Substitutions in a minibinder against SixA

The target was the phosphohistidine phosphatase SixA from a Desulfurococcaceae archaeon.

Target sequence: MLIALMRHGEAEPKKPGVSDDERSLTQDGRLQVIKVASVLGLKPRYVVSSPLKRALETAEIVAGILGVSEVLQRDELLPEYFSLDNLRHLLNSMSLDNKDVVMLVGHSPSLEEVIQELLGGFRIYLSPGALACLEVRYPDLSNSSLKLYLRPELIK

Starting binder sequence: MEEEEKAKKRRKRLVKVLLSLLEDFGGDNSEVFRIVAKQIRKQAKESGGDDELFDKAARVAEKYEDNDPSIFEQLKKILRKMLKQ

Predicted starting complex, target first:
């Protein structure tokens, strides 16, 4: 199966009196997400997002561009919870098979850490709005390979 | 029934995304407009002529030039109308 792991677009800086949970995407963050989503040939069955506003806003844009009707929120994608074990738990809860494509919107550095584990220690960088698409062997997520890596700053 | 509701949800989500882009970047950002126009043409083609407002939006988008902000406002007006459906 394919899993596409996307870092949310650039968010507004934390401000006094504004909760971190409520930080929105900047205009540049929205453009980052649109540029990546507009060049994808993927047809995800689901777009799954961290419940944080900046991630959910990213997921809504991606789902809109890719024509995905289902955007799900899952706590497993929160920065403090995202791990290889929680990735397995999340995917196993969704009645998937090896033909499915799932888009996951999360945070740095937890996305890069799990990707590094899946790729046998190979590190990648995800700039805001960047995406890594991995082929994984479902359900145990063994034998993973990197199929696509996109950074919005590299797209004209 | 469920499939019809999903299609309506997909359409509404796309329209909201495209409208917000046009509102954020204004009429002088040709890159944003190119992306929006591409998505509108794609939806008009996929509907096979069954979506009158997307067909109209596609025709309006074909006329866009950087020095004609009236096309930009016409497009936003059509997208806002789609959200009322």
């Amino acid at each position: 199966m394919l899993i596409a792991l996307m870092r949310h677009g650039e968010a507004e800086p934390k401000k006094p009196g504004v909760s971190d949970d409520e930080r929105s995407l900047t205009q540049d963050g929205r453009l980052q997400v649109i540029k990546v989503a507009s060049v994808l040939g993927l047809k995800p069955r689901y777009v799954v997002s961290s419940p944080l506003k900046r991630a959910l806003e990213t997921a809504e844009i991606v789902a809109g561009i890719l024509g995905v009707s289902e955007v799900l929120q899952r706590d497993e994608l929160l920065p403090e919870y995202f791990s290889l074990d929680n990735l397995r738990h999340l995917l196993n809860s969704m009645s998937l098979d090896n033909k499915d494509v799932v888009m996951l919107v999360g945070h740095s550095p937890s996305l890069e850490e799990v990707i590094q584990e899946l790729l046998g220690g190979f590190r990648i960088y995800l700039s805001p709005g960047a995406l890594a698409c991995l082929e994984v062997r479902y359900p145990d997520l063994s034998n993973s390979s990197l199929k696509l890596y996109l950074r919005p700053e590299l797209i004209k | 029934m469920e499939e019809e509701e999903k299609a309506k949800k997909r359409r509404k989500r796309l329209v909201k995304v495209l409208l917000s882009l046009l509102e954020d970047f204004g009429g002088d950002n040709s890159e944003v407009f190119r992306i929006v126009a591409k998505q509108i043409r794609k939806q008009a083609k996929e509907s096979g002529g069954d979506d009158e407002l997307f067909d109209k939006a596609a025709r309006v988008a074909e006329k866009y030039e950087d020095n004609d902000p009236s096309i930009f406002e016409q497009l936003k007006k059509i997208l806002r109308k789609m959200l009322k459906q």

All structures and binding changes here were computed rather than measured, and reflect how a structure prediction model judged each variant's interface.

1. R10L replaced an arginine on the binder's first helix that lay against the target loop of Gly67, Val68 and Ser69. The calculation disfavored it. Leucine reached the same residues, although binder Arg13 stopped packing against target Glu60. The loop may prefer a long, polar or positive side chain to a purely hydrophobic one.

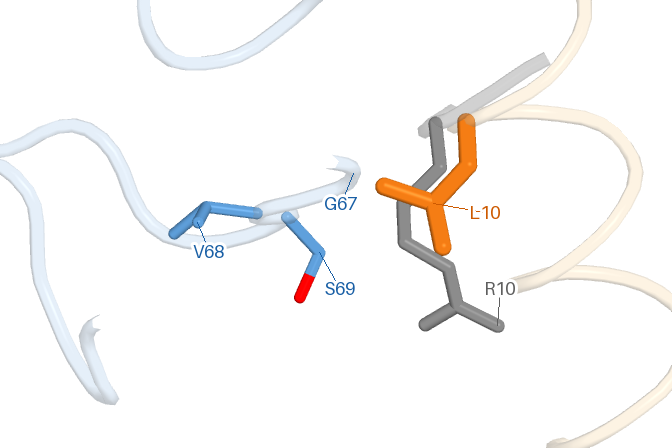
R10L beside target Gly67, Val68 and Ser69, with the old side chain in gray, the new one in orange and target residues in blue. The close-ups each come from a single predicted structure, whose polar contacts are dashed; the discussion ignores those that don't recur across predictions.

2. S20M exchanged a first-helix serine that hydrogen-bonded to target Arg30. This was predicted to boost binding, and the variant became the template, the design on which further substitutions were made. Met20 rested against target Arg30 and Ile61. The added nonpolar contact probably outweighed both the lost hydrogen bond and the packing that binder Asp24 and Phe25 gave up on target Gln27 and Leu31.

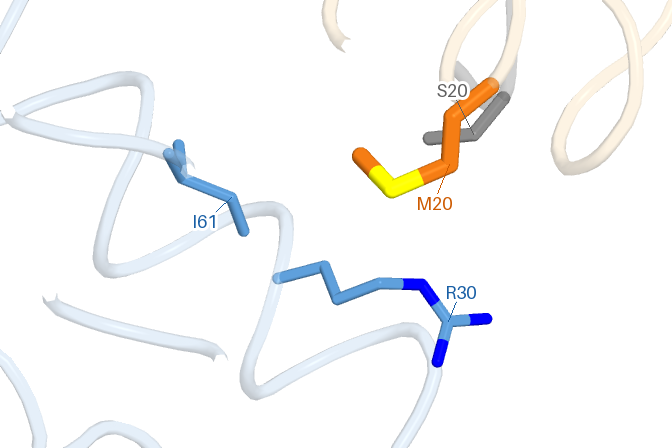
S20M with target Arg30 and Ile61.

3. R13K+L14V+L21A+V32L altered the first two helices. Binder Arg13 had lain against target Glu60, Ala63 and Gly64, salt-bridged to Glu60 and hydrogen-bonded to the backbone of Val68 and Ser69. Leu14 had covered target Gly64 and Ile65, Leu21 had met target Ile34, and Val32 had grazed target Leu31. By the model, the variant was far less likely to bind. Lys13 kept the salt bridge without the backbone bonds, and Leu32 settled onto Leu31. However, Val14 and Ala21 drew back from Ile65 and Ile34, as did binder Gln39 and Ile35. Uncovering both target isoleucines may have been costly, though no substitution was isolated.

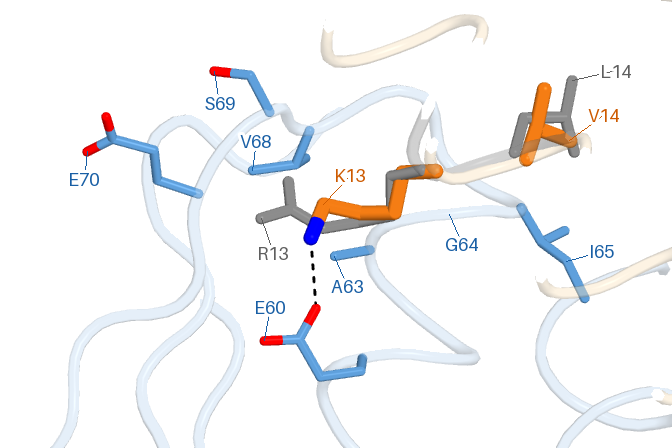
R13K+L14V near target Glu60, Ala63, Gly64, Ile65 and Ser69.

4. L14S put a small polar residue in place of the leucine over target Gly64 and Ile65. It was expected to hurt. Ser14 hydrogen-bonded to the Gly64 backbone, and binder Val17 and Phe25 gained contacts, but these apparently could not replace leucine's hydrophobic bulk against the target helix.

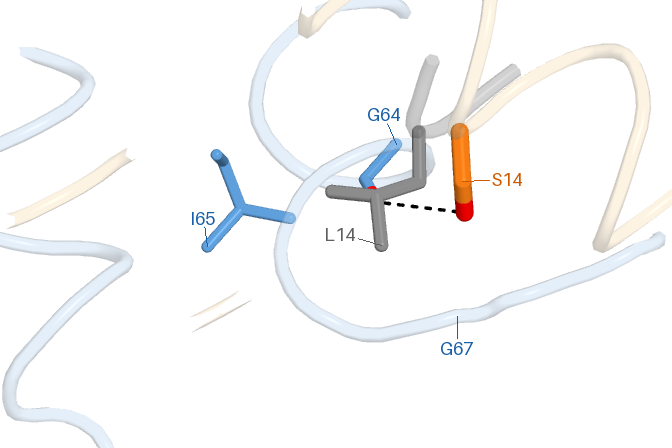
L14S beside target Gly64, Ile65 and Gly67.

5. F25H changed the first-helix ring that leaned on target Gln27. Predicted binding was about the same, and the template was kept. His25 only brushed target Gln27 and Leu31, while binder Val17 gained contact with target Ile34 and binder Asp24 with Gln27. These shifts may have cancelled out.

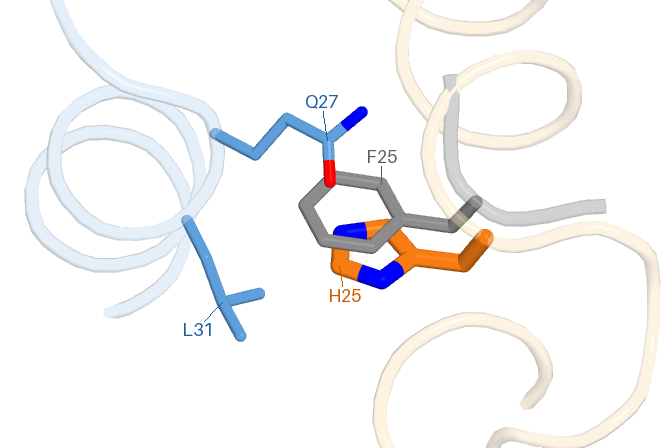
F25H with target Gln27 and Leu31.

6. R10L again replaced the arginine on target Gly67, Val68 and Ser69, now with Met20 present. It was predicted to diminish binding. Leucine kept the loop contacts and binder Asp24 regained target Gln27, so the contacts did not explain the loss. Arginine's charge or polarity remained a plausible factor.

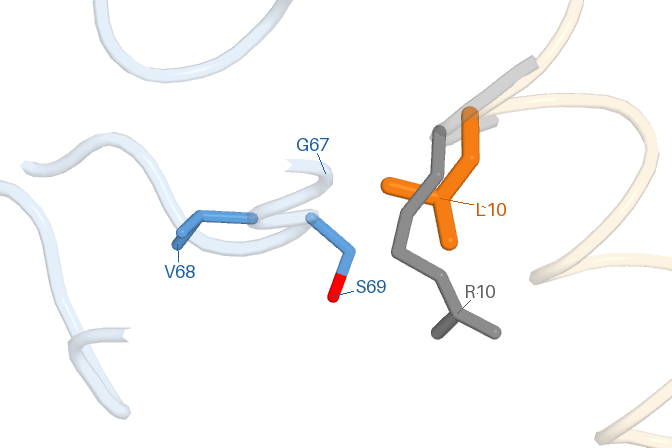
R10L against target Gly67, Val68 and Ser69.

7. D68N neutralized an aspartate in a binder loop that had no lasting contact with the target. The calculation was essentially indifferent, and the substitution was not carried forward. Asn68 also stayed off the interface, which probably explained the result.

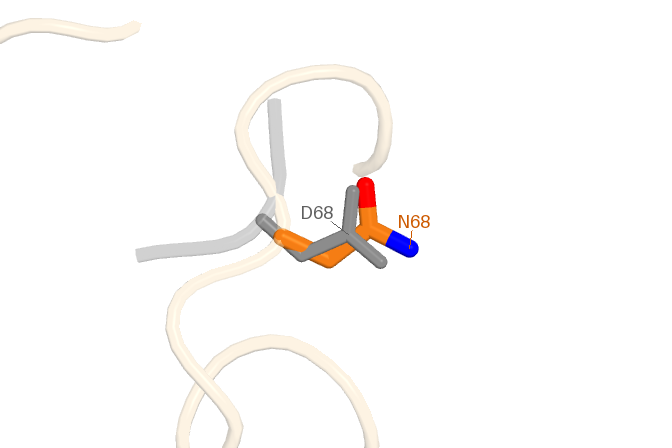
D68N, with no target residue near enough to be drawn.

8. R13I+M20W+F25Q+I35Y replaced the arginine linking target Glu60 to the loop backbone, along with the residues on target Arg30 and Ile61 (Met20), Gln27 (Phe25) and Ile34 (Ile35). The calculation strongly disfavored the set. Ile13 touched only target Ala63 and Ser69, and Gln25 disengaged. Trp20 extended to target Glu57 and Tyr35 to target Lys35 and Ser38, while binder Leu14 and Val17 both left target Ile65. The bulky new rings may have pushed the helices away, but the blame could not be apportioned.

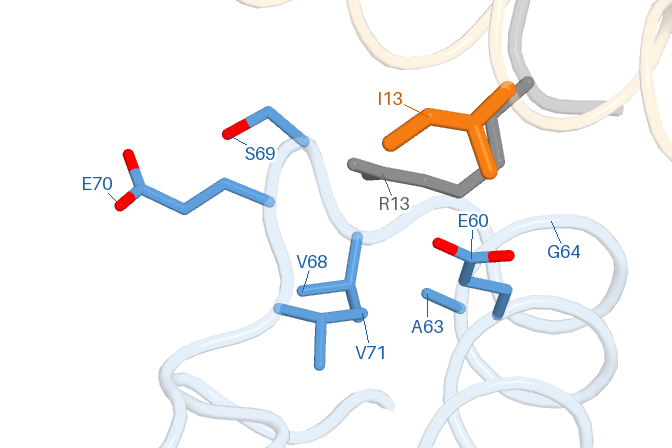
R13I near target Glu60, Ala63, Gly64, Val68 and Ser69.

9. R10E+L14D+L21Q+V32A placed acids where Arg10 had met the target loop and Leu14 had covered target Gly64 and Ile65. It also changed Leu21, on target Ile34, and Val32, at the edge of target Leu31. The variant was expected to hurt binding severely. The model could not place it reliably, so no new contacts could be read. Charge reversal at position 10 and an acid facing nonpolar surface were plausible causes.

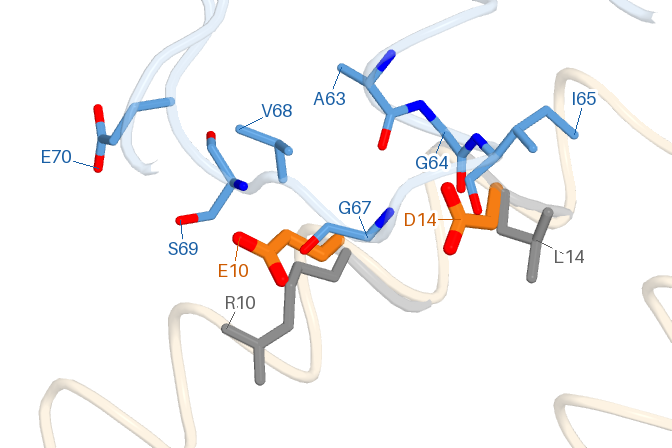
R10E+L14D laid onto the template's pose, near target Gly64, Ile65, Gly67, Val68 and Ser69.

10. K6D+R10Y+F25I+K42E changed Lys6 on target Ser69, Arg10 on the same loop, Phe25 on target Gln27 and Lys42, which skimmed target Ile65. Predicted binding fell steeply, and no dependable bound arrangement emerged. The loss of positive side chains, particularly Arg10, may have contributed.

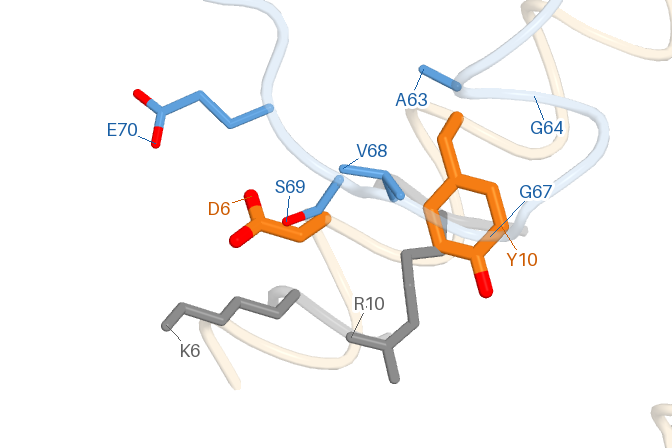
K6D+R10Y near target Gly67, Val68, Ser69 and Glu70.

11. R13W+L14Y+V17F+F25L put aromatic rings at first-helix positions that had faced target Glu60, Ile61, Ala63, Gly64 and Ile65, and removed the ring on target Gln27. The model rated this variant much less likely to bind. Its position on the target was uncertain. Several large rings may have been too much for a face where the helices approached closely.

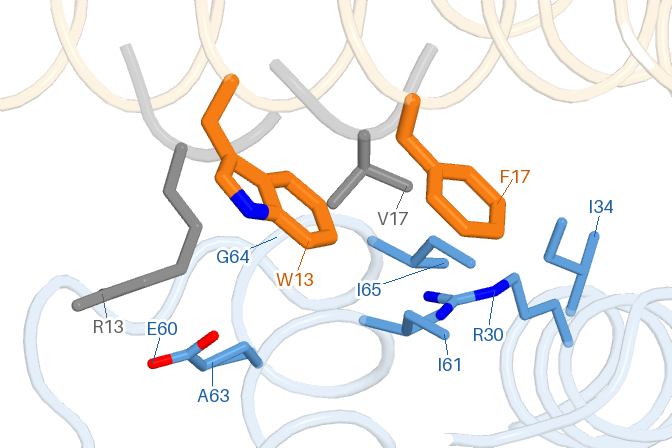
R13W+V17F near target Glu60, Ile61, Ala63, Gly64 and Ile65.

12. R13M+L21A+Q39L+K63R replaced the arginine bonded to target Glu60 and the loop backbone, Leu21 on target Ile34, second-helix Gln39 on target Ile65, and third-helix Lys63, which lay off the interface. The calculation favored the combination, and it became the template. Met13 rested on target Ala63 and Ser69 without arginine's polar bonds, Ala21 scarcely reached Ile34, and Arg63 stayed clear. Leu39 covered Ile65, which binder Leu14 released. Binder Lys38 gained a hydrogen bond to the backbone of target Ser38, and Asp24 and Phe25 regained target Gln27 and Leu31. A better hydrophobic partner for Ile65 may have helped, though no single substitution could be credited. Evidently neither Arg13 nor Leu21 was indispensable.

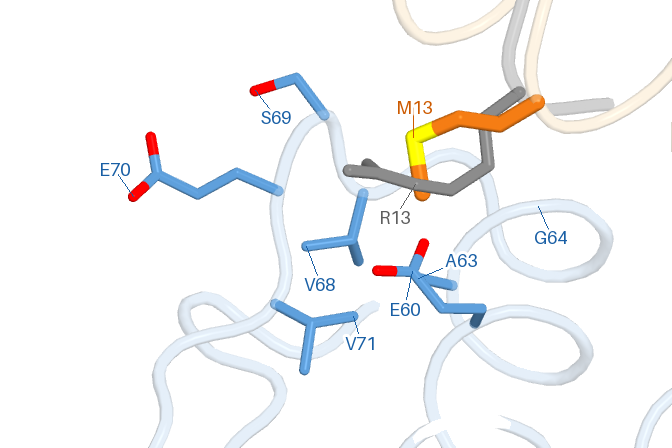
R13M near target Glu60, Ala63, Gly64, Val68 and Ser69.

13. K6M+K9A+R10L+L14F removed the two lysines on target Ser69 and the arginine along the same loop, and enlarged the leucine over target Gly64. It was predicted to diminish binding greatly. Met6 barely reached Ser69, Ala9 lost contact, Leu10 missed target Val68, and Phe14 moved to target Ile65. Binder Ile35 left target Ile34, and the Lys38 hydrogen bond disappeared. A looser hold on the loop and extra bulk at position 14 may together have shifted the binder.

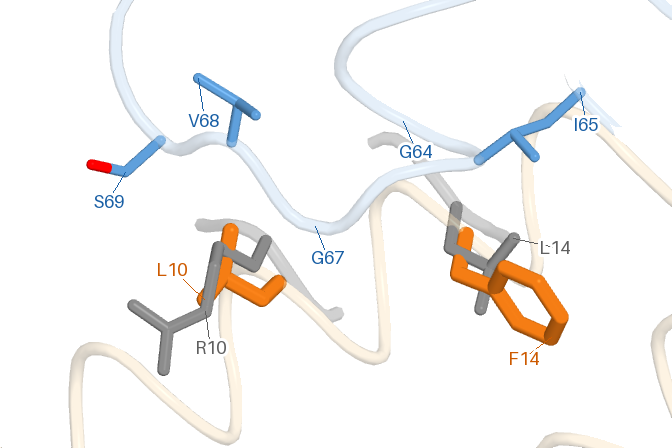
R10L+L14F with target Gly64, Ile65, Gly67, Val68 and Ser69.

14. F25H was repeated on a template in which Phe25 touched target Leu31 as well as Gln27. The substitution was expected to hurt. His25 held only Leu31. Binder Val32 also reached Leu31, but Glu31 stopped packing against target Lys35, and binder Lys38 lost its hydrogen bond. Phenylalanine was more fully engaged here than in the template for variant 5, which may explain why a smaller, more polar ring now carried a cost.

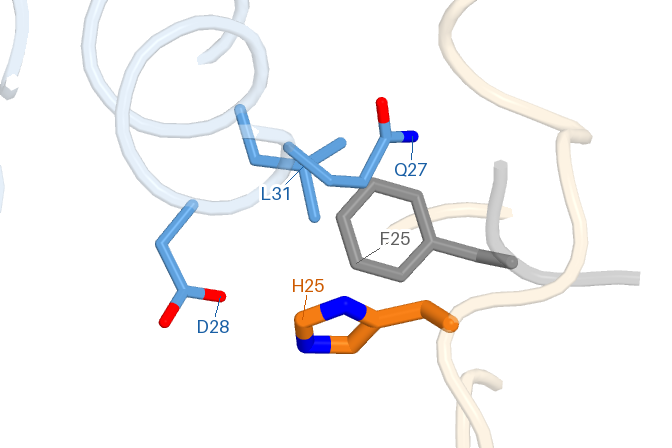
F25H beside target Gln27, Asp28 and Leu31.

15. K6D+R10P+F25R+E31Y changed Lys6 and Arg10 on the target loop, Phe25 on target Gln27 and Leu31, and Glu31, which salt-bridged to target Lys35. The calculation heavily disfavored it. Asp6 and Arg25 made no stable contact, Pro10 missed target Val68, and Tyr31 touched Lys35 without pairing charges. Binder Asp24 lost its salt bridge to target Arg30, and binder Ile35 left target Ile34. Despite some new contacts elsewhere, the broken salt bridges and a proline within a helix probably contributed.

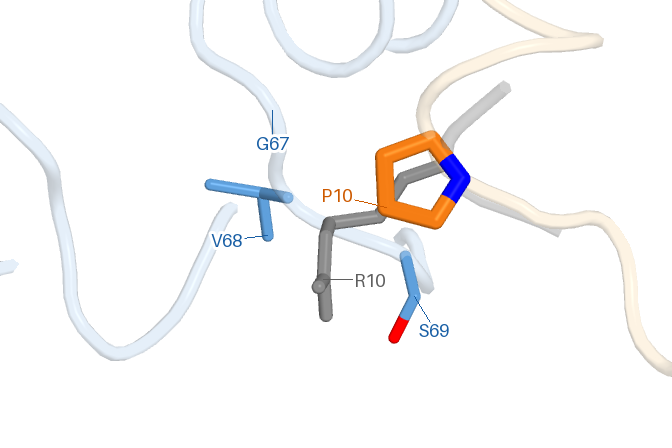
R10P with target Gly67, Val68 and Ser69.

The best design was variant 12, carrying R13M+S20M+L21A+Q39L+K63R, and it was predicted to bind far better than the start, with a confidently modelled interface.

Final binder sequence: MEEEEKAKKRRKMLVKVLLMALEDFGGDNSEVFRIVAKLIRKQAKESGGDDELFDKAARVAERYEDNDPSIFEQLKKILRKMLKQ

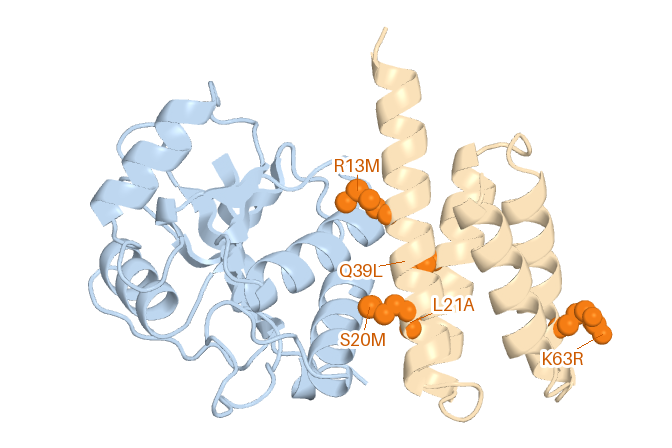
The final complex, with the target in pale blue, the binder in pale orange and side chains that differ from the start as orange spheres.

Overall, the predictions favored medium-sized nonpolar side chains against the target's helices: binder Met13 on Ala63, Leu14 on Gly64, Val17 on Ile61 and Ile65, Met20 on Arg30 and Ile61, Ile35 on Ile34, and Leu39 on Ile65. Only the gain from Met20 was isolated. Around this core they favored binder Arg10 on the target loop, accompanied by Lys6 and Lys9, and Phe25 over target Gln27 and Leu31. The best design also paired acids at positions 24 and 31 with target Arg30 and Lys35, and Lys38 with the backbone of target Ser38.

The predictions argued most directly against leucine at binder position 10, serine at 14 and, in the final template, histidine at 25. Combined substitutions also suggested avoiding several bulky aromatics in the core, acids or proline facing the loop, and changes that pull binder Ile35 off target Ile34.